Biochemist: This site asks a binder to cover exposed hydrophobic side chains and satisfy backbone hydrogen bonds amid many charged residues. What are the molecules?

Structural biologist: The target is a DUF4258 domain-containing protein, or possibly one domain of it, from unclassified Candidatus Micrarchaeota. The binder is an 85-residue miniprotein. Every structure and affinity here is predicted, with no measurement behind it.

Biochemist: The target sequence is MSVELTNFVKILKSKERKIAYTKHAPKRAETRSMSLGIFESDIKNETPVAVVEQKCESLGERKFDVYYRQASGLYHRYVIVLNETIRLITLMRISKDLQKNLVRKR

The starting binder is GKSQAERNREFLEELKAEAEKLGYRVFYNPDDPESVRILAPILIKSVLDPKADPDDVEFYVSDYGSPQEFAEEYRSNPEVRRLYQ

Computed backbone of the complex, before any changes:
């Protein structure tokens, strides 16, 4: 594991944080047939395969796109904001089937 | 000459450098095939595409099992190359 991914995991686990959801996130989970429980398990128990930190204009907050492998060729992308909580902004599935839908340009 | 693995790492580091110019920070494990395989489509579609909405972007990961296969699509597909102009 790279030092940078290890540092992200250490930041994530540096304190016990409650998970919070924007109004958008549960709606997206339902629409996309995704489990918030799996998000919670991934954040708690797994190491992401990649992390992209976005610019964040809010003082004391850091915003990350985190990618977790679910199976061969299947990933979950979570957008989170870290402060005293882990706030889930949105989530989506990345897979071969999604790739085909995007190529249709819809 | 350079190996294909070295060329793929150089390509991914170029993409990472472009993302950093836009104010992003990119973390991946260059020795982990999973991180390397998915990084290029992640950066292209979620960061470097000027029309991307980083909070609500849908994109795909190539079915190719290696960064070199994705790099071949990049070299052969003008639409992908345009994202860096």
């Amino acid at each position: 594991m790279s030092v940078e991914l290890t540092n992200f995991v250490k930041i994530l686990k540096s304190k016990e944080r409650k998970i919070a959801y924007t109004k958008h996130a549960p709606k997206r989970a339902e629409t996309r047939s995704m489990s918030l429980g799996i998000f919670e398990s991934d954040i708690k128990n797994e190491t992401p395969v990649a992390v992209v930190e976005q610019k964040c204009e809010s003082l004391g907050e850091r915003k990350f796109d985190v990618y977790y492998r679910q199976a061969s060729g299947l990933y979950h992308r979570y957008v989170i904001v870290l402060n005293e909580t882990i706030r889930l902004i949105t989530l989506m599935r990345i897979s071969k089937d999604l790739q085909k839908n995007l190529v249709r340009k819809r | 000459g350079k190996s294909q693995a070295e060329r793929n790492r150089e390509f991914l580091e170029e993409l990472k450098a472009e993302a950093e110019k836009l104010g992003y920070r990119v973390f991946y494990n260059p020795d982990d095939p999973e991180s390397v395989r998915i990084l290029a489509p992640i950066l292209i579609k979620s960061v470097l595409d000027p029309k991307a909405d980083p909070d609500d972007v849908e994109f795909y990961v190539s079915d190719y099992g290696s960064p070199q296969e994705f790099a071949e699509e990049y070299r052969s597909n003008p639409e992908v190359r345009r994202l860096y102009q």

Each design builds on the best so far, the template. What about tyrosine 28 to phenylalanine?

Structural biologist: In the binder's first strand, Tyr28 makes a backbone hydrogen bond with target Ser2. Predicted affinity decreases sharply, and no reliable complex emerges. Only a hydroxyl is removed, and that contact does not clearly explain the loss.

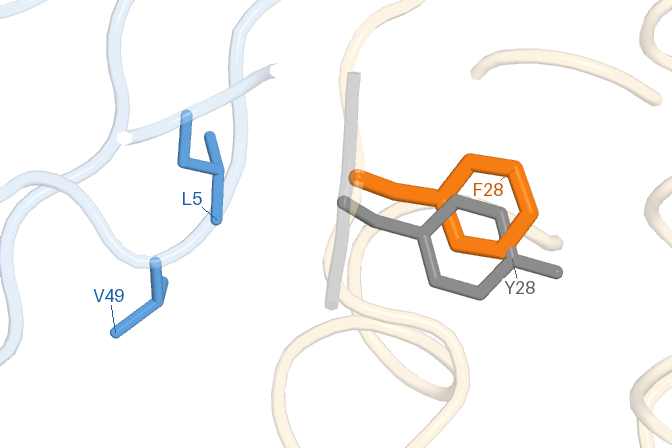
Tyrosine 28 to phenylalanine near Leu5 and Val49, with the old side chain gray, the new one orange and target residues blue. Throughout, dashed lines are the polar contacts of just the one model drawn; the text goes by what most predictions agree on, which may be fewer bonds.

Biochemist: Glutamate 34 to leucine, with aspartate 63 to lysine?

Structural biologist: Both sit in binder loops. Glu34 forms a salt bridge with target Arg69 and a hydrogen bond with Tyr75; Asp63 touches target Lys96 and has a backbone hydrogen bond with Gln99. The pair brings a large decrease in predicted affinity, and the placement becomes uncertain. Removing two acids near basic residues may be costly, but their effects cannot be separated.

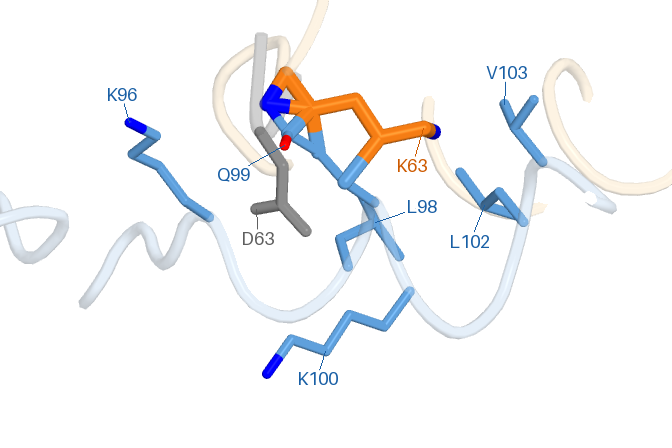
Aspartate 63 to lysine near target Lys96, Gln99 and Lys100.

Biochemist: Glutamate 58 to proline?

Structural biologist: This loop residue grazes target Met92 and Leu98. Predicted affinity decreases, with no dependable binding mode. Proline may restrict a backbone shape the loop needs.

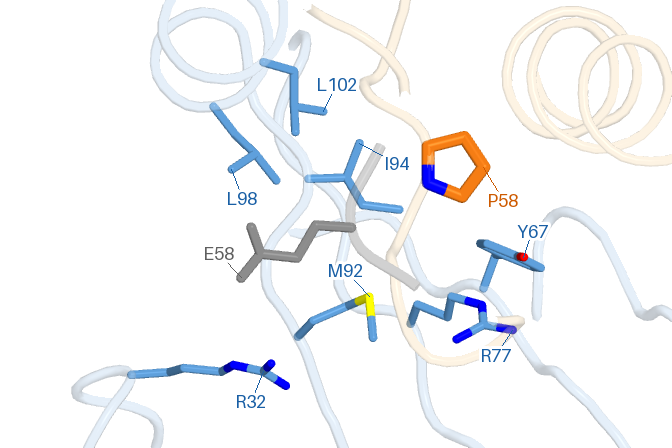
Glutamate 58 to proline, overlaid on the template's pose, near target Arg32, Met92 and Leu98.

Biochemist: Leucine 43 to phenylalanine, plus aspartate 63 to glutamate?

Structural biologist: Leu43, in the binder's second helix, just reaches target Val52, while Asp63 meets target Lys96 and Gln99. Together they decrease predicted affinity and leave the complex unsettled. The ring might crowd its neighbours, though either substitution could be responsible.

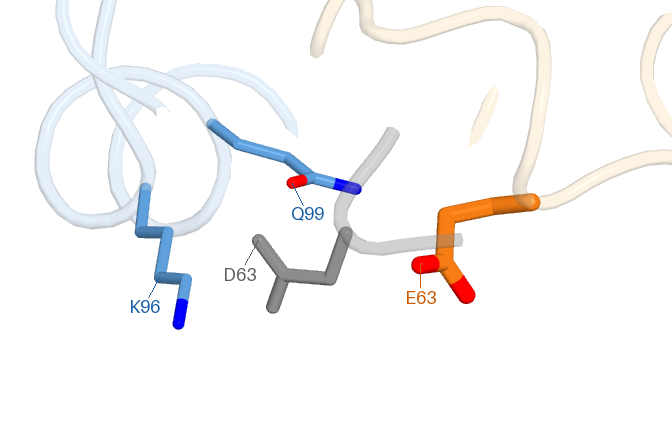
Aspartate 63 to glutamate, overlaid on the template's pose, near target Lys96 and Gln99.

Biochemist: What does glutamate 34 to lysine do?

Structural biologist: It replaces the partner of target Arg69 and Tyr75. Predicted affinity decreases steeply, and the binder finds no convincing position. A positive charge probably fits poorly where an acid pairs with arginine.

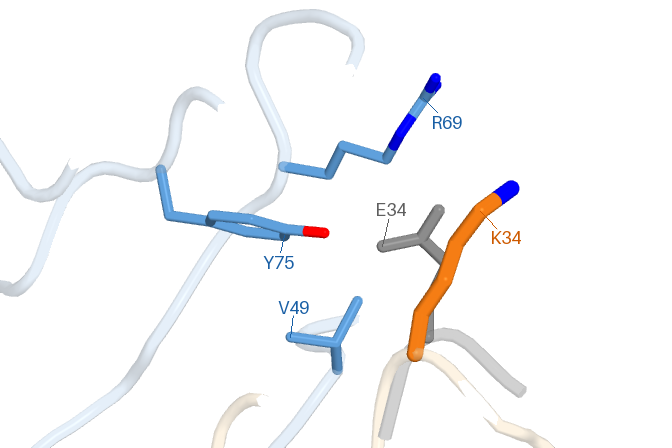
Glutamate 34 to lysine near target Val49, Arg69 and Tyr75.

Biochemist: Leucine 22 to proline, with tyrosine 60 to valine?

Structural biologist: Leu22, in the first helix, brushes target Lys55, and the loop residue Tyr60 rests against target Gln99. The decrease in predicted affinity is large, with no trustworthy pose. Proline could disrupt the helix, or valine could leave a gap.

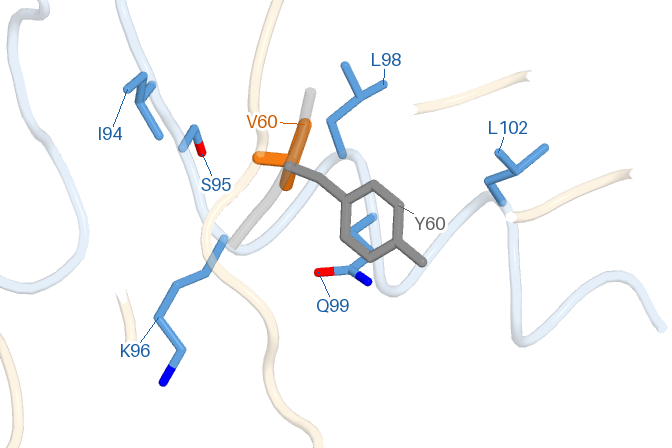
Tyrosine 60 to valine near target Lys96, Leu98 and Gln99.

Biochemist: Glycine 23 to proline, with glutamate 34 to glutamine?

Structural biologist: Gly23, in a loop, lightly touches target Glu53, Gln54 and Lys55; Glu34 still pairs with target Arg69. Predicted affinity decreases greatly, and the arrangement is uncertain. Every replacement of Glu34 so far removes its charge, suggesting the acid matters, although stiffening the glycine loop could also contribute.

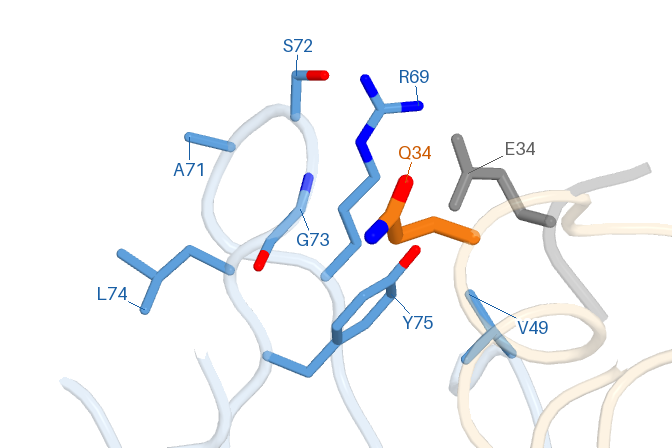
Glutamate 34 to glutamine, overlaid on the template's pose, near target Arg69 and Tyr75.

Biochemist: Valine 57 to threonine, with aspartate 63 to glutamate?

Structural biologist: The loop residue Val57 skims target Arg77 and Met92, and Asp63 contacts target Lys96 and Gln99. Predicted affinity increases, so this becomes the template. Thr57 keeps its light contacts, Glu63 stays against Lys96 without the bond to Gln99, and binder Glu58 now packs against Met92. A more polar loop and a longer acid may suit this basic surface, but neither can be credited alone. Glu63 being tolerated does cast suspicion on the earlier Phe43.

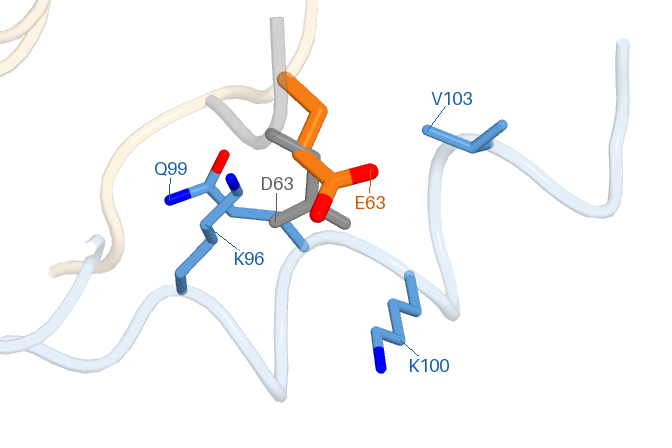
Aspartate 63 to glutamate near target Lys96, Gln99 and Lys100.

Biochemist: Phenylalanine 27 to serine?

Structural biologist: This strand residue lies against target Glu4, Leu5 and Val51, and pairs its backbone with Val51. Here predicted affinity decreases. Serine keeps the backbone bond and the Glu4 contact but loses the packing on Leu5 and Val51, while binder Glu58 loses its contacts with target Arg32 and Met92. The ring probably supplies hydrophobic cover that strand pairing cannot replace.

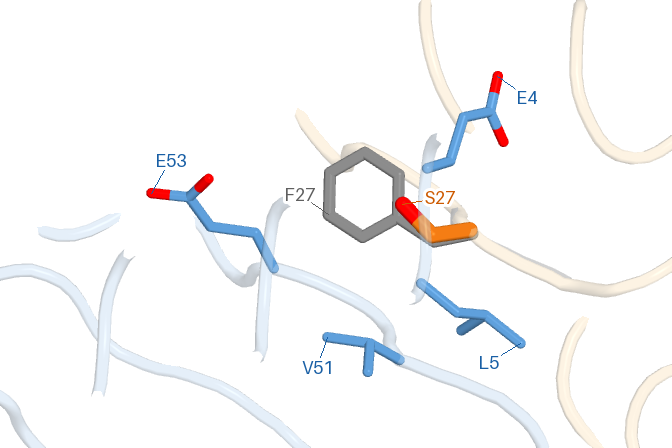
Phenylalanine 27 to serine near target Glu4, Leu5 and Val51.

Biochemist: Serine 62 to tyrosine?

Structural biologist: Ser62, in a loop, makes only glancing contact with target Gln99. A large decrease in predicted affinity follows, without a credible complex. The loop may lack room for a ring, but that contact says little.

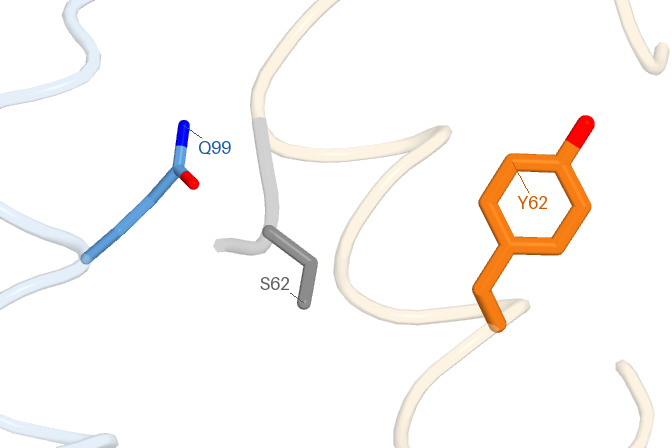
Serine 62 to tyrosine, overlaid on the template's pose, near target Gln99.

Biochemist: Serine 35 to isoleucine?

Structural biologist: In the template's second helix, Ser35 hardly reaches target Val49. Isoleucine increases predicted affinity and is carried forward. It packs against Val49, while binder Asn29 gains a backbone bond to that residue, and binder Tyr28 and Leu39 settle against target Ala50 and Tyr67, respectively. Binder Tyr28 loses its bond to Ser2, and Glu58 its packing on Met92. Covering the valine probably seats helix and strand together.

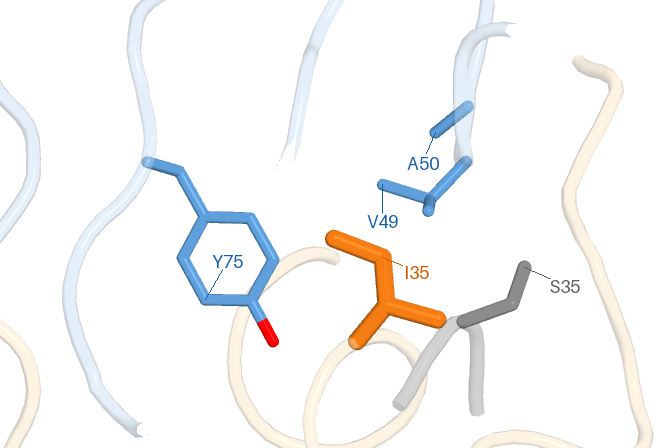
Serine 35 to isoleucine near target Val49, Ala50 and Tyr75.

Biochemist: Isoleucine 35 to leucine, with leucine 39 to proline?

Structural biologist: Ile35 covers target Val49, and Leu39, one helical turn along, contacts target Ala50 and Tyr67. Predicted affinity decreases markedly, leaving no reliable pose. Proline within a helix is the likelier culprit, though Leu35 is not examined alone.

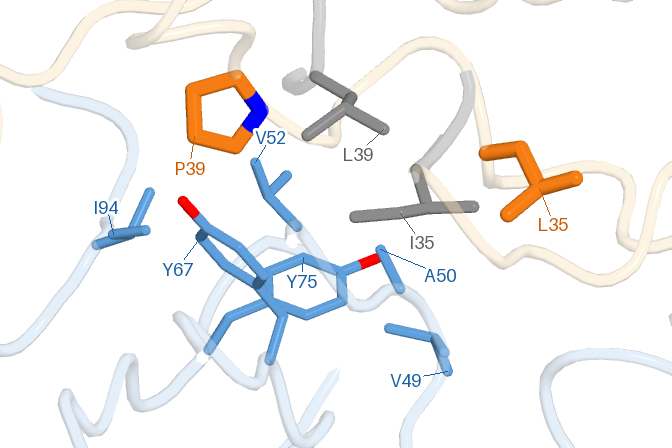
Isoleucine 35 to leucine and leucine 39 to proline, overlaid on the template's pose, near target Val49, Ala50 and Tyr67.

Biochemist: Leucine 43 to alanine?

Structural biologist: Leu43 has only its faint contact with target Val52. Predicted affinity decreases sharply, and the binder's placement is doubtful. So slight a contact hardly explains this; leucine's size and shape may support the binder's own fold.

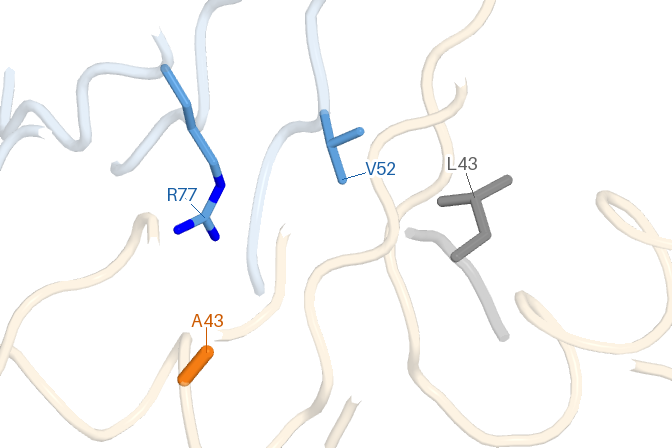
Leucine 43 to alanine, overlaid on the template's pose, near target Val52 and Arg77.

Biochemist: And leucine 39 to alanine?

Structural biologist: That shortens the side chain lying on target Ala50 and Tyr67. The result is a steep decrease in predicted affinity, with no settled complex. Alanine suits a helix, so lost hydrophobic packing is the probable cause.

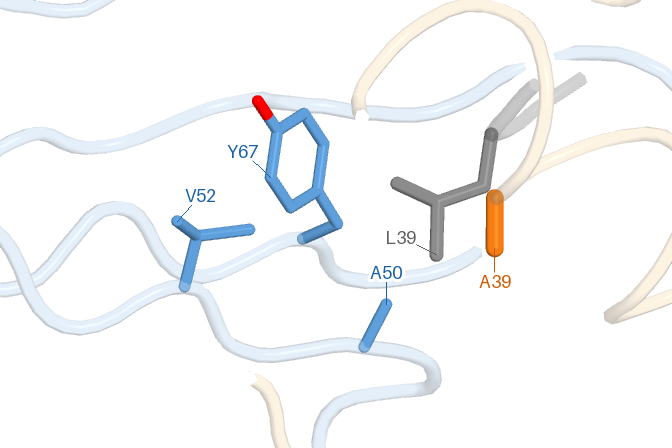
Leucine 39 to alanine near target Ala50, Val52 and Tyr67.

Biochemist: Valine 61 to threonine?

Structural biologist: This loop valine grazes target Ile94 and Lys96. Predicted affinity decreases. Thr61 packs against Ile94, but the binder shifts on the target, so the closer contact does not mean a better fit overall. A hydroxyl may be less suitable there than a methyl.

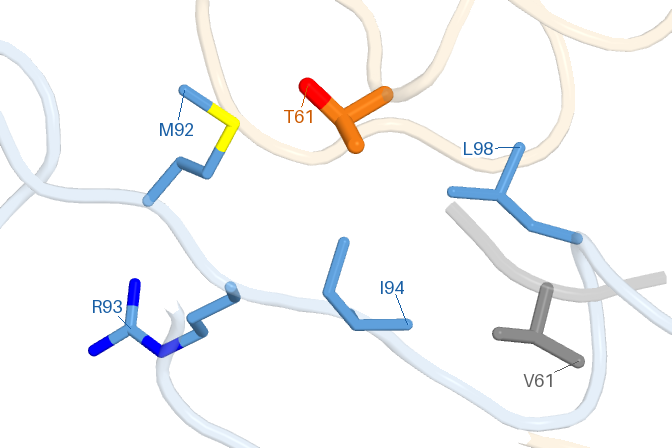
Valine 61 to threonine, with the template overlaid on the new pose, near target Met92, Ile94 and Leu98.

Biochemist: Arginine 25 to tyrosine?

Structural biologist: In the strand, Arg25 makes both a backbone bond and a salt bridge with target Glu53, but lies near the like-charged target Arg62. Predicted affinity is essentially unchanged, and the template stays. Tyrosine keeps the backbone bond; binder Gly23 gains one with target Lys55, and binder Val61 packs against target Ser95 and Lys96. Those gains and the relieved repulsion may offset the lost salt bridge.

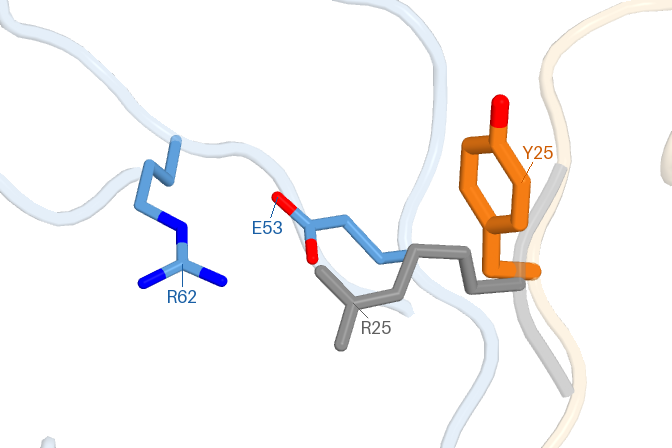
Arginine 25 to tyrosine near target Glu53 and Arg62.

Biochemist: Leucine 39 to glutamate?

Structural biologist: Leu39 still sits against target Ala50 and Tyr67. Glutamate decreases predicted affinity greatly and yields no convincing pose. Like alanine, it probably cannot supply leucine's packing, and burying its charge would add a cost.

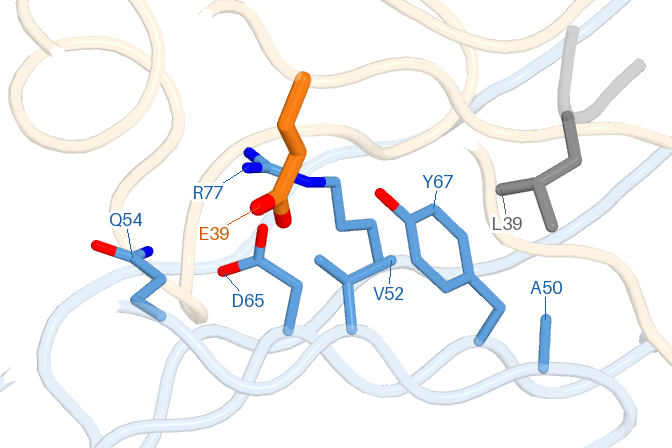
Leucine 39 to glutamate, overlaid on the template's pose, near target Ala50, Asp65 and Tyr67.

Biochemist: Proline 54 to lysine?

Structural biologist: Pro54, in a loop, makes a backbone hydrogen bond with target Arg77. Predicted affinity increases, and the substitution is kept. Lys54 retains that bond, binder Arg37 gains contact with target Lys96, and binder Glu34 loses a hydrogen bond to target Gly73. Lysine adds no contact of its own, so a freer backbone may be the benefit.

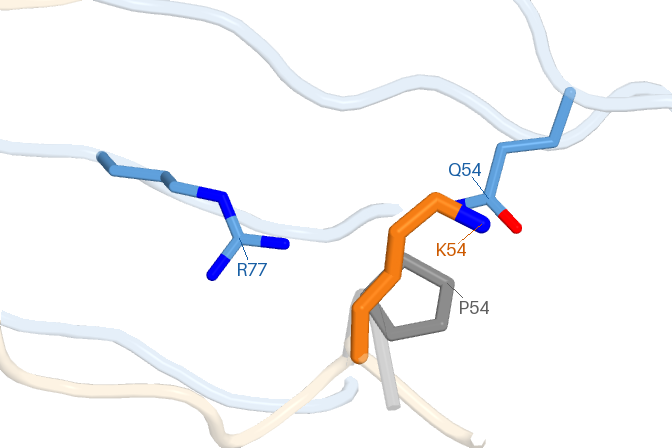
Proline 54 to lysine near target Gln54 and Arg77.

Biochemist: Which design is best overall?

Structural biologist: The one carrying Ile35, Lys54, Thr57 and Glu63. Its predicted affinity is far above the starting binder's, and its interface is modelled with confidence.

Its sequence is GKSQAERNREFLEELKAEAEKLGYRVFYNPDDPEIVRILAPILIKSVLDPKADKDDTEFYVSEYGSPQEFAEEYRSNPEVRRLYQ

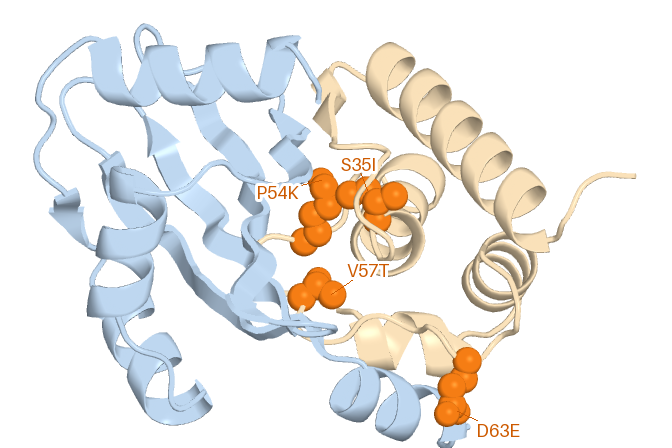
The final complex, with the target pale blue, the binder pale orange and side chains differing from the start as orange spheres.

Biochemist: What does this target want from a binder?

Structural biologist: The predictions favor backbone pairing from binder residues 25, 27 and 29 to target Glu53, Val51 and Val49, with a large hydrophobic side chain such as Phe27 over target Leu5. Beside that strand, they favor aliphatic helix residues: Ile35 on target Val49, Ile38 and Leu39 on target Tyr67, and Leu43 retained.

Acids suit the basic rim. In the final model, binder Glu34 pairs with target Lys96, Asp55 with Lys63, Asp56 with Arg28 and Arg32, and Glu58 with Arg32. Binder residues 54, 55 and 57 make backbone hydrogen bonds with target Arg77.

The predictions disfavor shrinking binder residues 27, 39 or 43, placing charge at 39, reversing it at 34, and introducing proline at 58 or a bulky ring at 62. They also favor keeping Tyr28 and Val61, where even conservative substitutions decrease predicted affinity.